# Variants of a minibinder against a Rhodospirillales TPR repeat

The target was a TPR repeat from Rhodospirillales.

Target sequence: MKSLELWFLRTAAIVSLWLKRDAQAVSLWQRMLALDPGDTPENARIVASIAYSQAALGHPGEAVALLYRSLEMAPDQPANWFNLGYMLQQDGADEDAVLALSRATRLDPKLDRAWYGLALSLIRLGRVEDAVDALKRNTELQPLSPYGWYQLAHAHLRLGQRDEAETVIRRIAKFEPKVAQQLERETGIASGVNLPF

Starting binder sequence: MSKKAKKQSKEVLDTIKENPDMSLEQRKALLKGQLAKQVADGNVTEHIQEAAAELLDELDDEGIEAFVDAMMKGFKEQ

This is the structural model for those sequences.
Amino acid sequence: MKSLELWFLRTAAIVSLWLKRDAQAVSLWQRMLALDPGDTPENARIVASIAYSQAALGHPGEAVALLYRSLEMAPDQPANWFNLGYMLQQDGADEDAVLALSRATRLDPKLDRAWYGLALSLIRLGRVEDAVDALKRNTELQPLSPYGWYQLAHAHLRLGQRDEAETVIRRIAKFEPKVAQQLERETGIASGVNLPF
Amino acid sequence: MSKKAKKQSKEVLDTIKENPDMSLEQRKALLKGQLAKQVADGNVTEHIQEAAAELLDELDDEGIEAFVDAMMKGFKEQ
Repeated sequence: MKSLELWFLRTAAIVSLWLKRDAQAVSLWQRMLALDPGDTPENARIVASIAYSQAALGHPGEAVALLYRSLEMAPDQPANWFNLGYMLQQDGADEDAVLALSRATRLDPKLDRAWYGLALSLIRLGRVEDAVDALKRNTELQPLSPYGWYQLAHAHLRLGQRDEAETVIRRIAKFEPKVAQQLERETGIASGVNLPF
Repeated sequence: MSKKAKKQSKEVLDTIKENPDMSLEQRKALLKGQLAKQVADGNVTEHIQEAAAELLDELDDEGIEAFVDAMMKGFKEQ
């Protein structure tokens, strides 16, 4: 029966992926899609798995196209919206990356990496006020990670919000004093840190 | 696949095969633990971890045995 064959193909594909045999995994996934076609959530996940294997095989353009296809089939995939946005950023397609990353944050507001990625593309597009909003969400989710705070300090400064930038830099100083000191060197804003260079 | 990652994965598979009294839950935990270690070491991506963990959670005793056998066969063919 087709369901037993689908079970064997799924197991073989996942084993192939674990063994880093991406071309073999793609072939097995494609056989599954042929046996049970349709725009189902399960098939959308299979298409996304093919996309990741195509990226690993050095075909990033094909990977992007397949992720769009997967998300057309089943839009409720916050991790795959994030990964699509990431791939679009690598291609310099920041307007499309903002769209994908915004959908990721709407579907899963706790996805801290999607807020961070969204902010980076917004900064590159010159939409710095929107980037500040995204970075505030990222730093709320990851309060002891310096990456979002670092970007937030610079984003505030680009908006002429020096007092806000100082507040952020002094907050970083409490848990990552070397990053705060680096920000002082870059911005001229006092960090309150007296570490050796 | 690195030689270290292959060796570590094979040791887990051998442990499962050599200990037939292991519960289904214990076998799944060993496989998921090795998977998490491979992700931490950069040998396996997080999307593979998620897909494999979902599969492992669905498998019964016979399914886990078949999965382990398929993995061991895959390593031998390299």

All structures and binding effects described here were predicted by computer, not measured in a laboratory.

1. The first mutant made the replacement F67T in the starting design, the initial baseline. F67, on the binder's fourth helix, lay against target V15 and W18. Predicted affinity fell sharply, and no reliable bound structure emerged. Threonine was probably too small and polar to cover that hydrophobic surface.

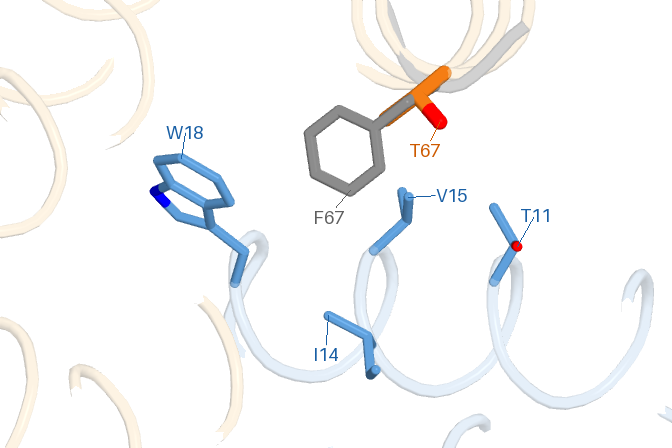
F67T is overlaid on the earlier pose near target T11, I14, V15 and W18, with the old side chain gray, the new one orange and target residues blue. In every panel, a dashed line is a polar contact in that particular model; a bond that most other predictions lack is treated as absent in the text.

2. M71Q changed a methionine one turn further along, which also touched target V15 and W18. This mutant was expected to be a far weaker binder, and its placement was uncertain. Glutamine has a similar length, so its polar amide was the likely difficulty.

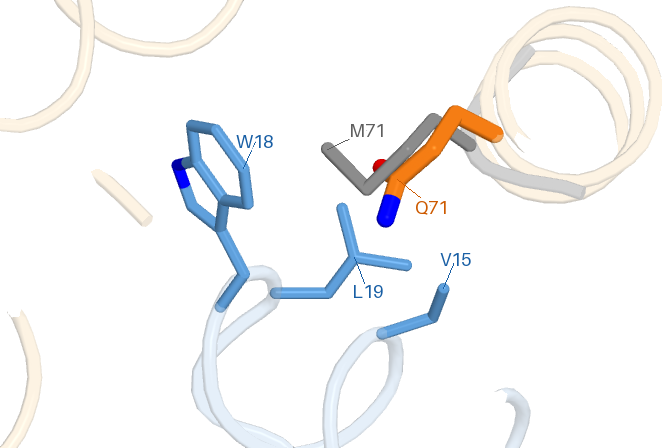
M71Q is overlaid on the earlier pose beside target V15, W18 and L19.

3. In L35F+N43E, the original leucine on the binder's second helix rested on target W18, while the loop asparagine only grazed target K20. The modelled interaction got much weaker. A bulkier ring may have crowded W18, but there was no dependable structure, and the two effects could not be separated.

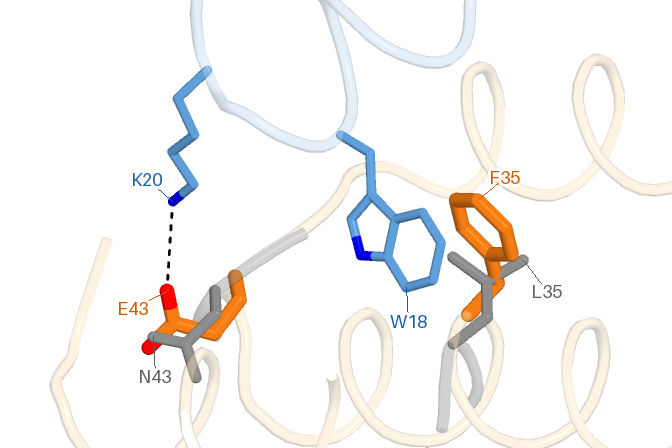
L35F+N43E is shown with target W18 and K20.

4. H47E replaced a histidine on the binder's third helix that leaned against target Y52. The replacement was predicted to be very harmful and left the binding mode unresolved. A flexible, charged glutamate was presumably a poor substitute for histidine's compact ring beside the tyrosine.

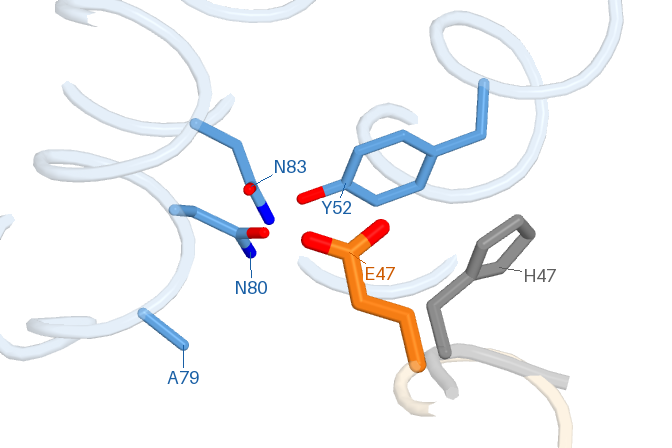
H47E is overlaid on the earlier pose near target Y52, A79, N80 and N83.

5. G74I added a side chain where the backbone of the binder's fourth helix hydrogen-bonded to target R21. Predicted affinity dropped steeply, and the binder could not be placed with confidence. The chains probably approached too closely here to admit a bulky, branched residue.

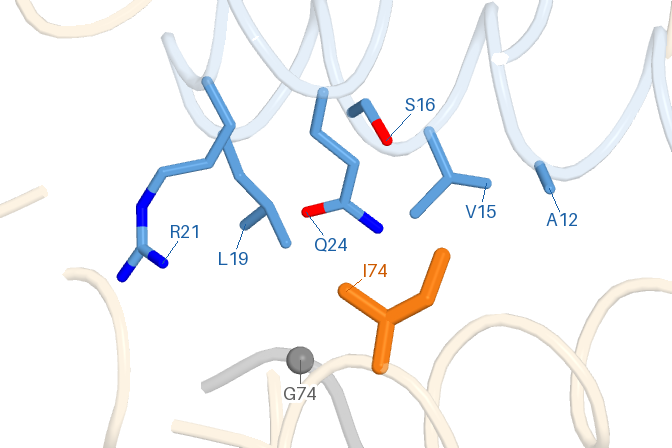
G74I is shown among target A12, V15, S16, L19, R21 and Q24.

6. A52L+M71L altered a third-helix alanine that brushed target I14, together with the methionine on target V15 and W18. A much weaker binder was expected, with no trustworthy complex to inspect. Either crowding at position 52 or the loss of methionine's flexible reach could have been responsible.

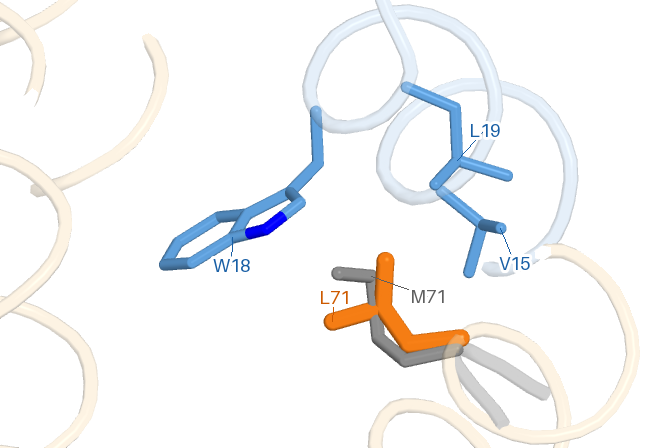
M71L is shown with target V15, W18 and L19.

7. H47Y+L55Y put two tyrosines on the binder's third helix, where H47 had touched target Y52 and L55 had covered target R10, T11 and I14. Together they were predicted to be highly harmful. No convincing pose was found, and this mutant alone could not assign the loss to either replacement.

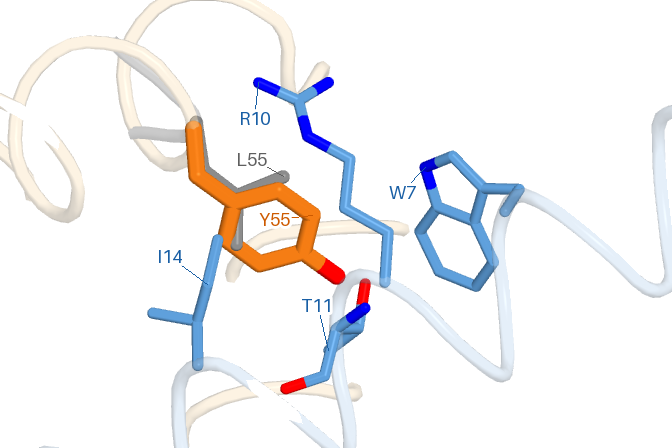
L55Y is overlaid on the earlier pose beside target W7, R10, T11 and I14.

8. N43D, still made on the starting design, changed the loop asparagine that skimmed target K20. Predicted affinity rose, and this mutant became the baseline. D43 made a backbone hydrogen bond to K20, and binder Q38 gained a hydrogen bond to target W18. A short acidic side chain near the lysine may have helped settle the loop.

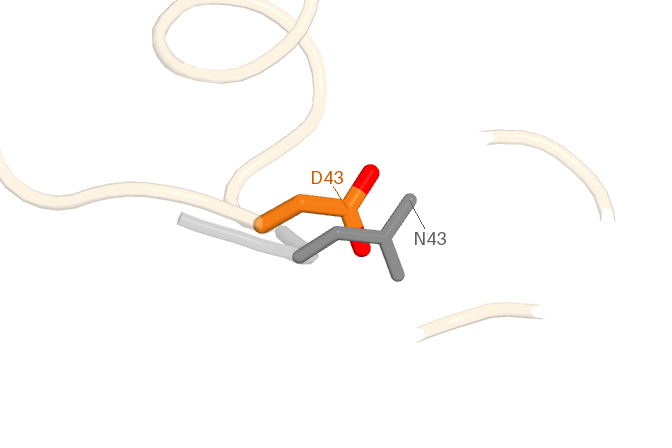
N43D is shown with no target residue close enough to be drawn.

9. F75L exchanged a fourth-helix phenylalanine that sat against target L19. The modelled interaction got stronger, so L75 joined D43 in the baseline. Leucine kept the L19 contact, while binder M1 lost its contact with target W18. The smaller side chain may have fitted more comfortably, though the contacts did not explain the gain.

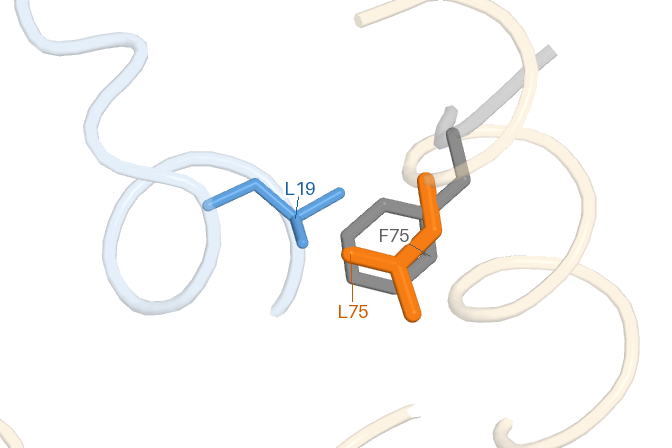
F75L is shown beside target L19.

10. L55I substituted an isomer for the binder leucine that covered target R10, T11 and I14. This mutant was expected to be a far weaker binder. Isoleucine still touched R10 and I14 but missed T11, and a salt bridge between binder E46 and target R113 disappeared. Branching next to the backbone probably suited this helical site poorly.

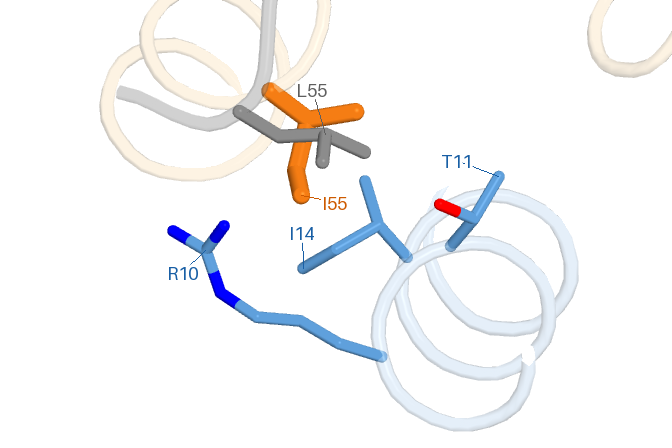
L55I is shown with target R10, T11 and I14.

11. L55W replaced the same leucine, on target R10, T11 and I14, with a large aromatic residue. It was predicted to be harmless but no real help, and the baseline kept leucine. Tryptophan preserved those contacts, reached target W7 and hydrogen-bonded to T11, while binder F67 picked up target I14. Losing the salt bridge from binder E58 to target R10 may have offset these gains.

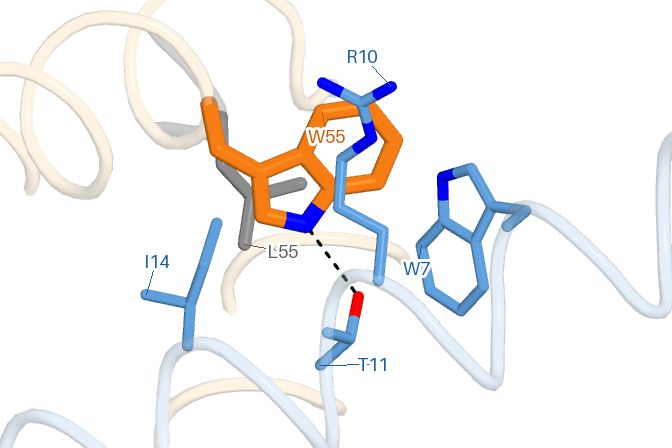
L55W is shown with target W7, R10, T11 and I14.

12. E54F+L55Y changed that leucine and the neighboring glutamate, which had only lightly touched target R10 and R45. The pair was predicted to be helpful, and both entered the baseline. F54 lay against R45, while Y55 covered target R10, T11 and I14 and hydrogen-bonded to T11. Binder A66 gained contact with target W7, as did binder F67 with I14. The added packing apparently outweighed the loss of binder D43's bond to target K20, binder E58's bridge to R10 and binder L59's contact with W7. Neither replacement could take sole credit, but the result cast suspicion on H47Y in the seventh mutant.

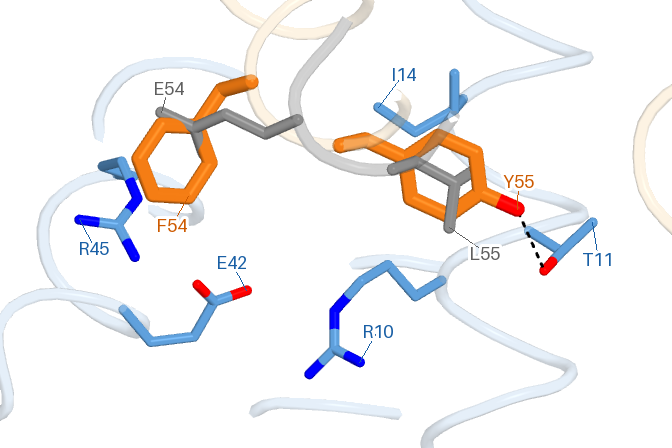
E54F+L55Y is shown with target R10, T11, I14, E42 and R45.

13. G74A added a methyl group to the binder glycine whose backbone bonded to target R21. Predicted affinity stayed about level, and the baseline kept glycine. The hydrogen bond survived, although binder F67 lost target I14 and binder Q78 lost a hydrogen bond to the backbone of target L19. There seemed to be room for alanine where isoleucine had been too large.

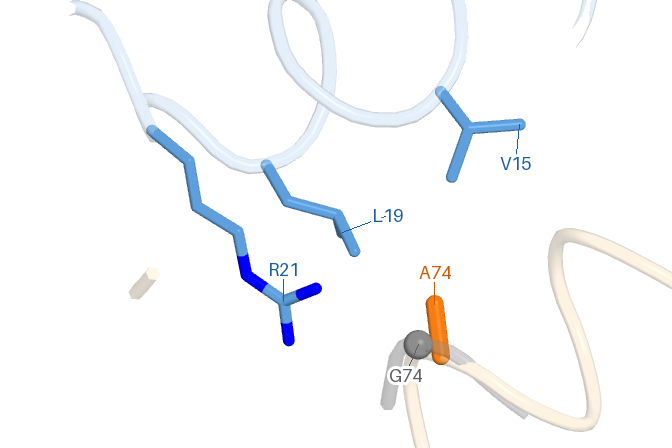
G74A is shown with target V15, L19 and R21.

14. Y55H put a smaller ring in place of the tyrosine that covered target R10, T11 and I14 and hydrogen-bonded to T11. The modelled interaction was essentially unchanged, so tyrosine stayed. Histidine reproduced those contacts, while binder D43 regained its bond to target K20 and binder L59 returned to target W7. Either polar ring appeared able to serve here.

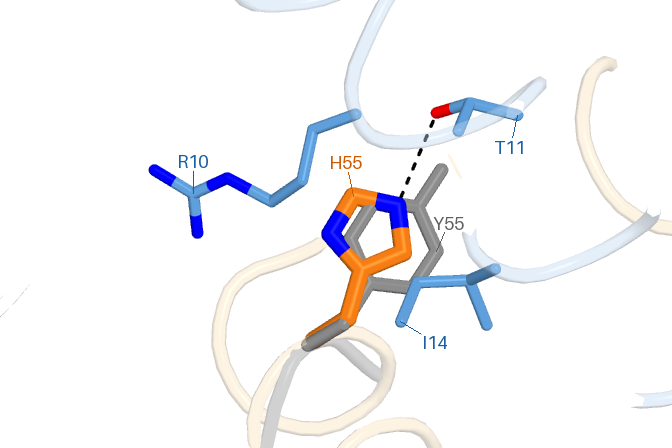
Y55H is shown with target R10, T11 and I14.

15. Y55E swapped the same tyrosine, with its packing and its hydrogen bond to target T11, for an acidic residue. Predicted affinity fell heavily. Glutamate touched target R10 and I14 and formed a salt bridge with R10, but lost T11. As with isoleucine, leaving T11 uncovered seemed costly, and the charge pair did not make up for it.

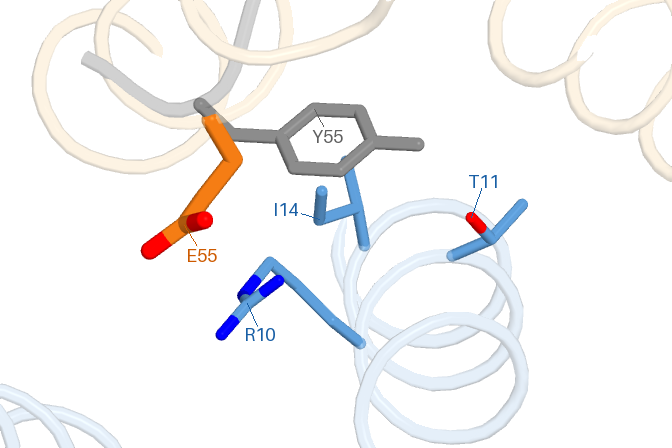
Y55E is shown with target R10, T11 and I14.

The best design overall was the twelfth mutant, carrying N43D+E54F+L55Y+F75L. It was expected to be a far stronger binder than the starting design, and its interface was modelled with confidence.

Final binder sequence: MSKKAKKQSKEVLDTIKENPDMSLEQRKALLKGQLAKQVADGDVTEHIQEAAAFYLDELDDEGIEAFVDAMMKGLKEQ

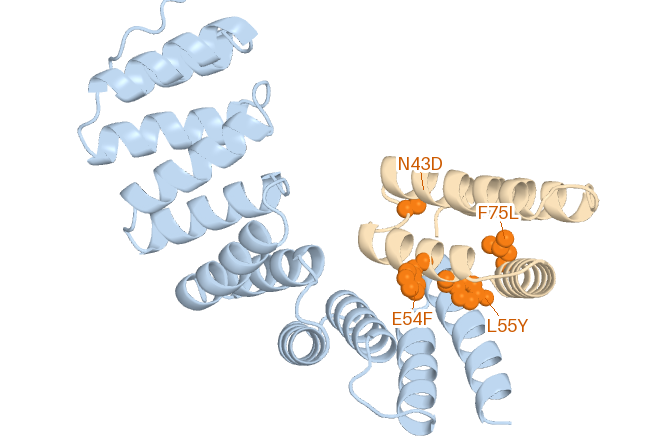
The whole final complex is shown with the target pale blue, the binder pale orange and the side chains that differ from the start as orange spheres.

Against this target, the predictions favored hydrophobic coverage of the helix bearing I14, V15, L17, W18 and L19. Binder F67 and M71 were central, with L31, L35 and I48 packing alongside, and leucine was preferred to phenylalanine at 75. Binder position 55 did best with a side chain that reached target T11 as well as R10 and I14, either leucine or a hydrogen-bonding ring. Tyrosine there was favored in combination with F54, which lay against target R45.

Around that core, the predictions favored aspartate at binder position 43, histidine at 47 against target Y52, and glycine or alanine at 74 beside target R21. Binder Q38 and E77 added polar links to target W18 and R21, respectively, though neither was varied. The predictions argued against the polar replacements tried at 67 and 71, a bulky branched residue at 74, glutamate at 47 or 55, and isoleucine at 55.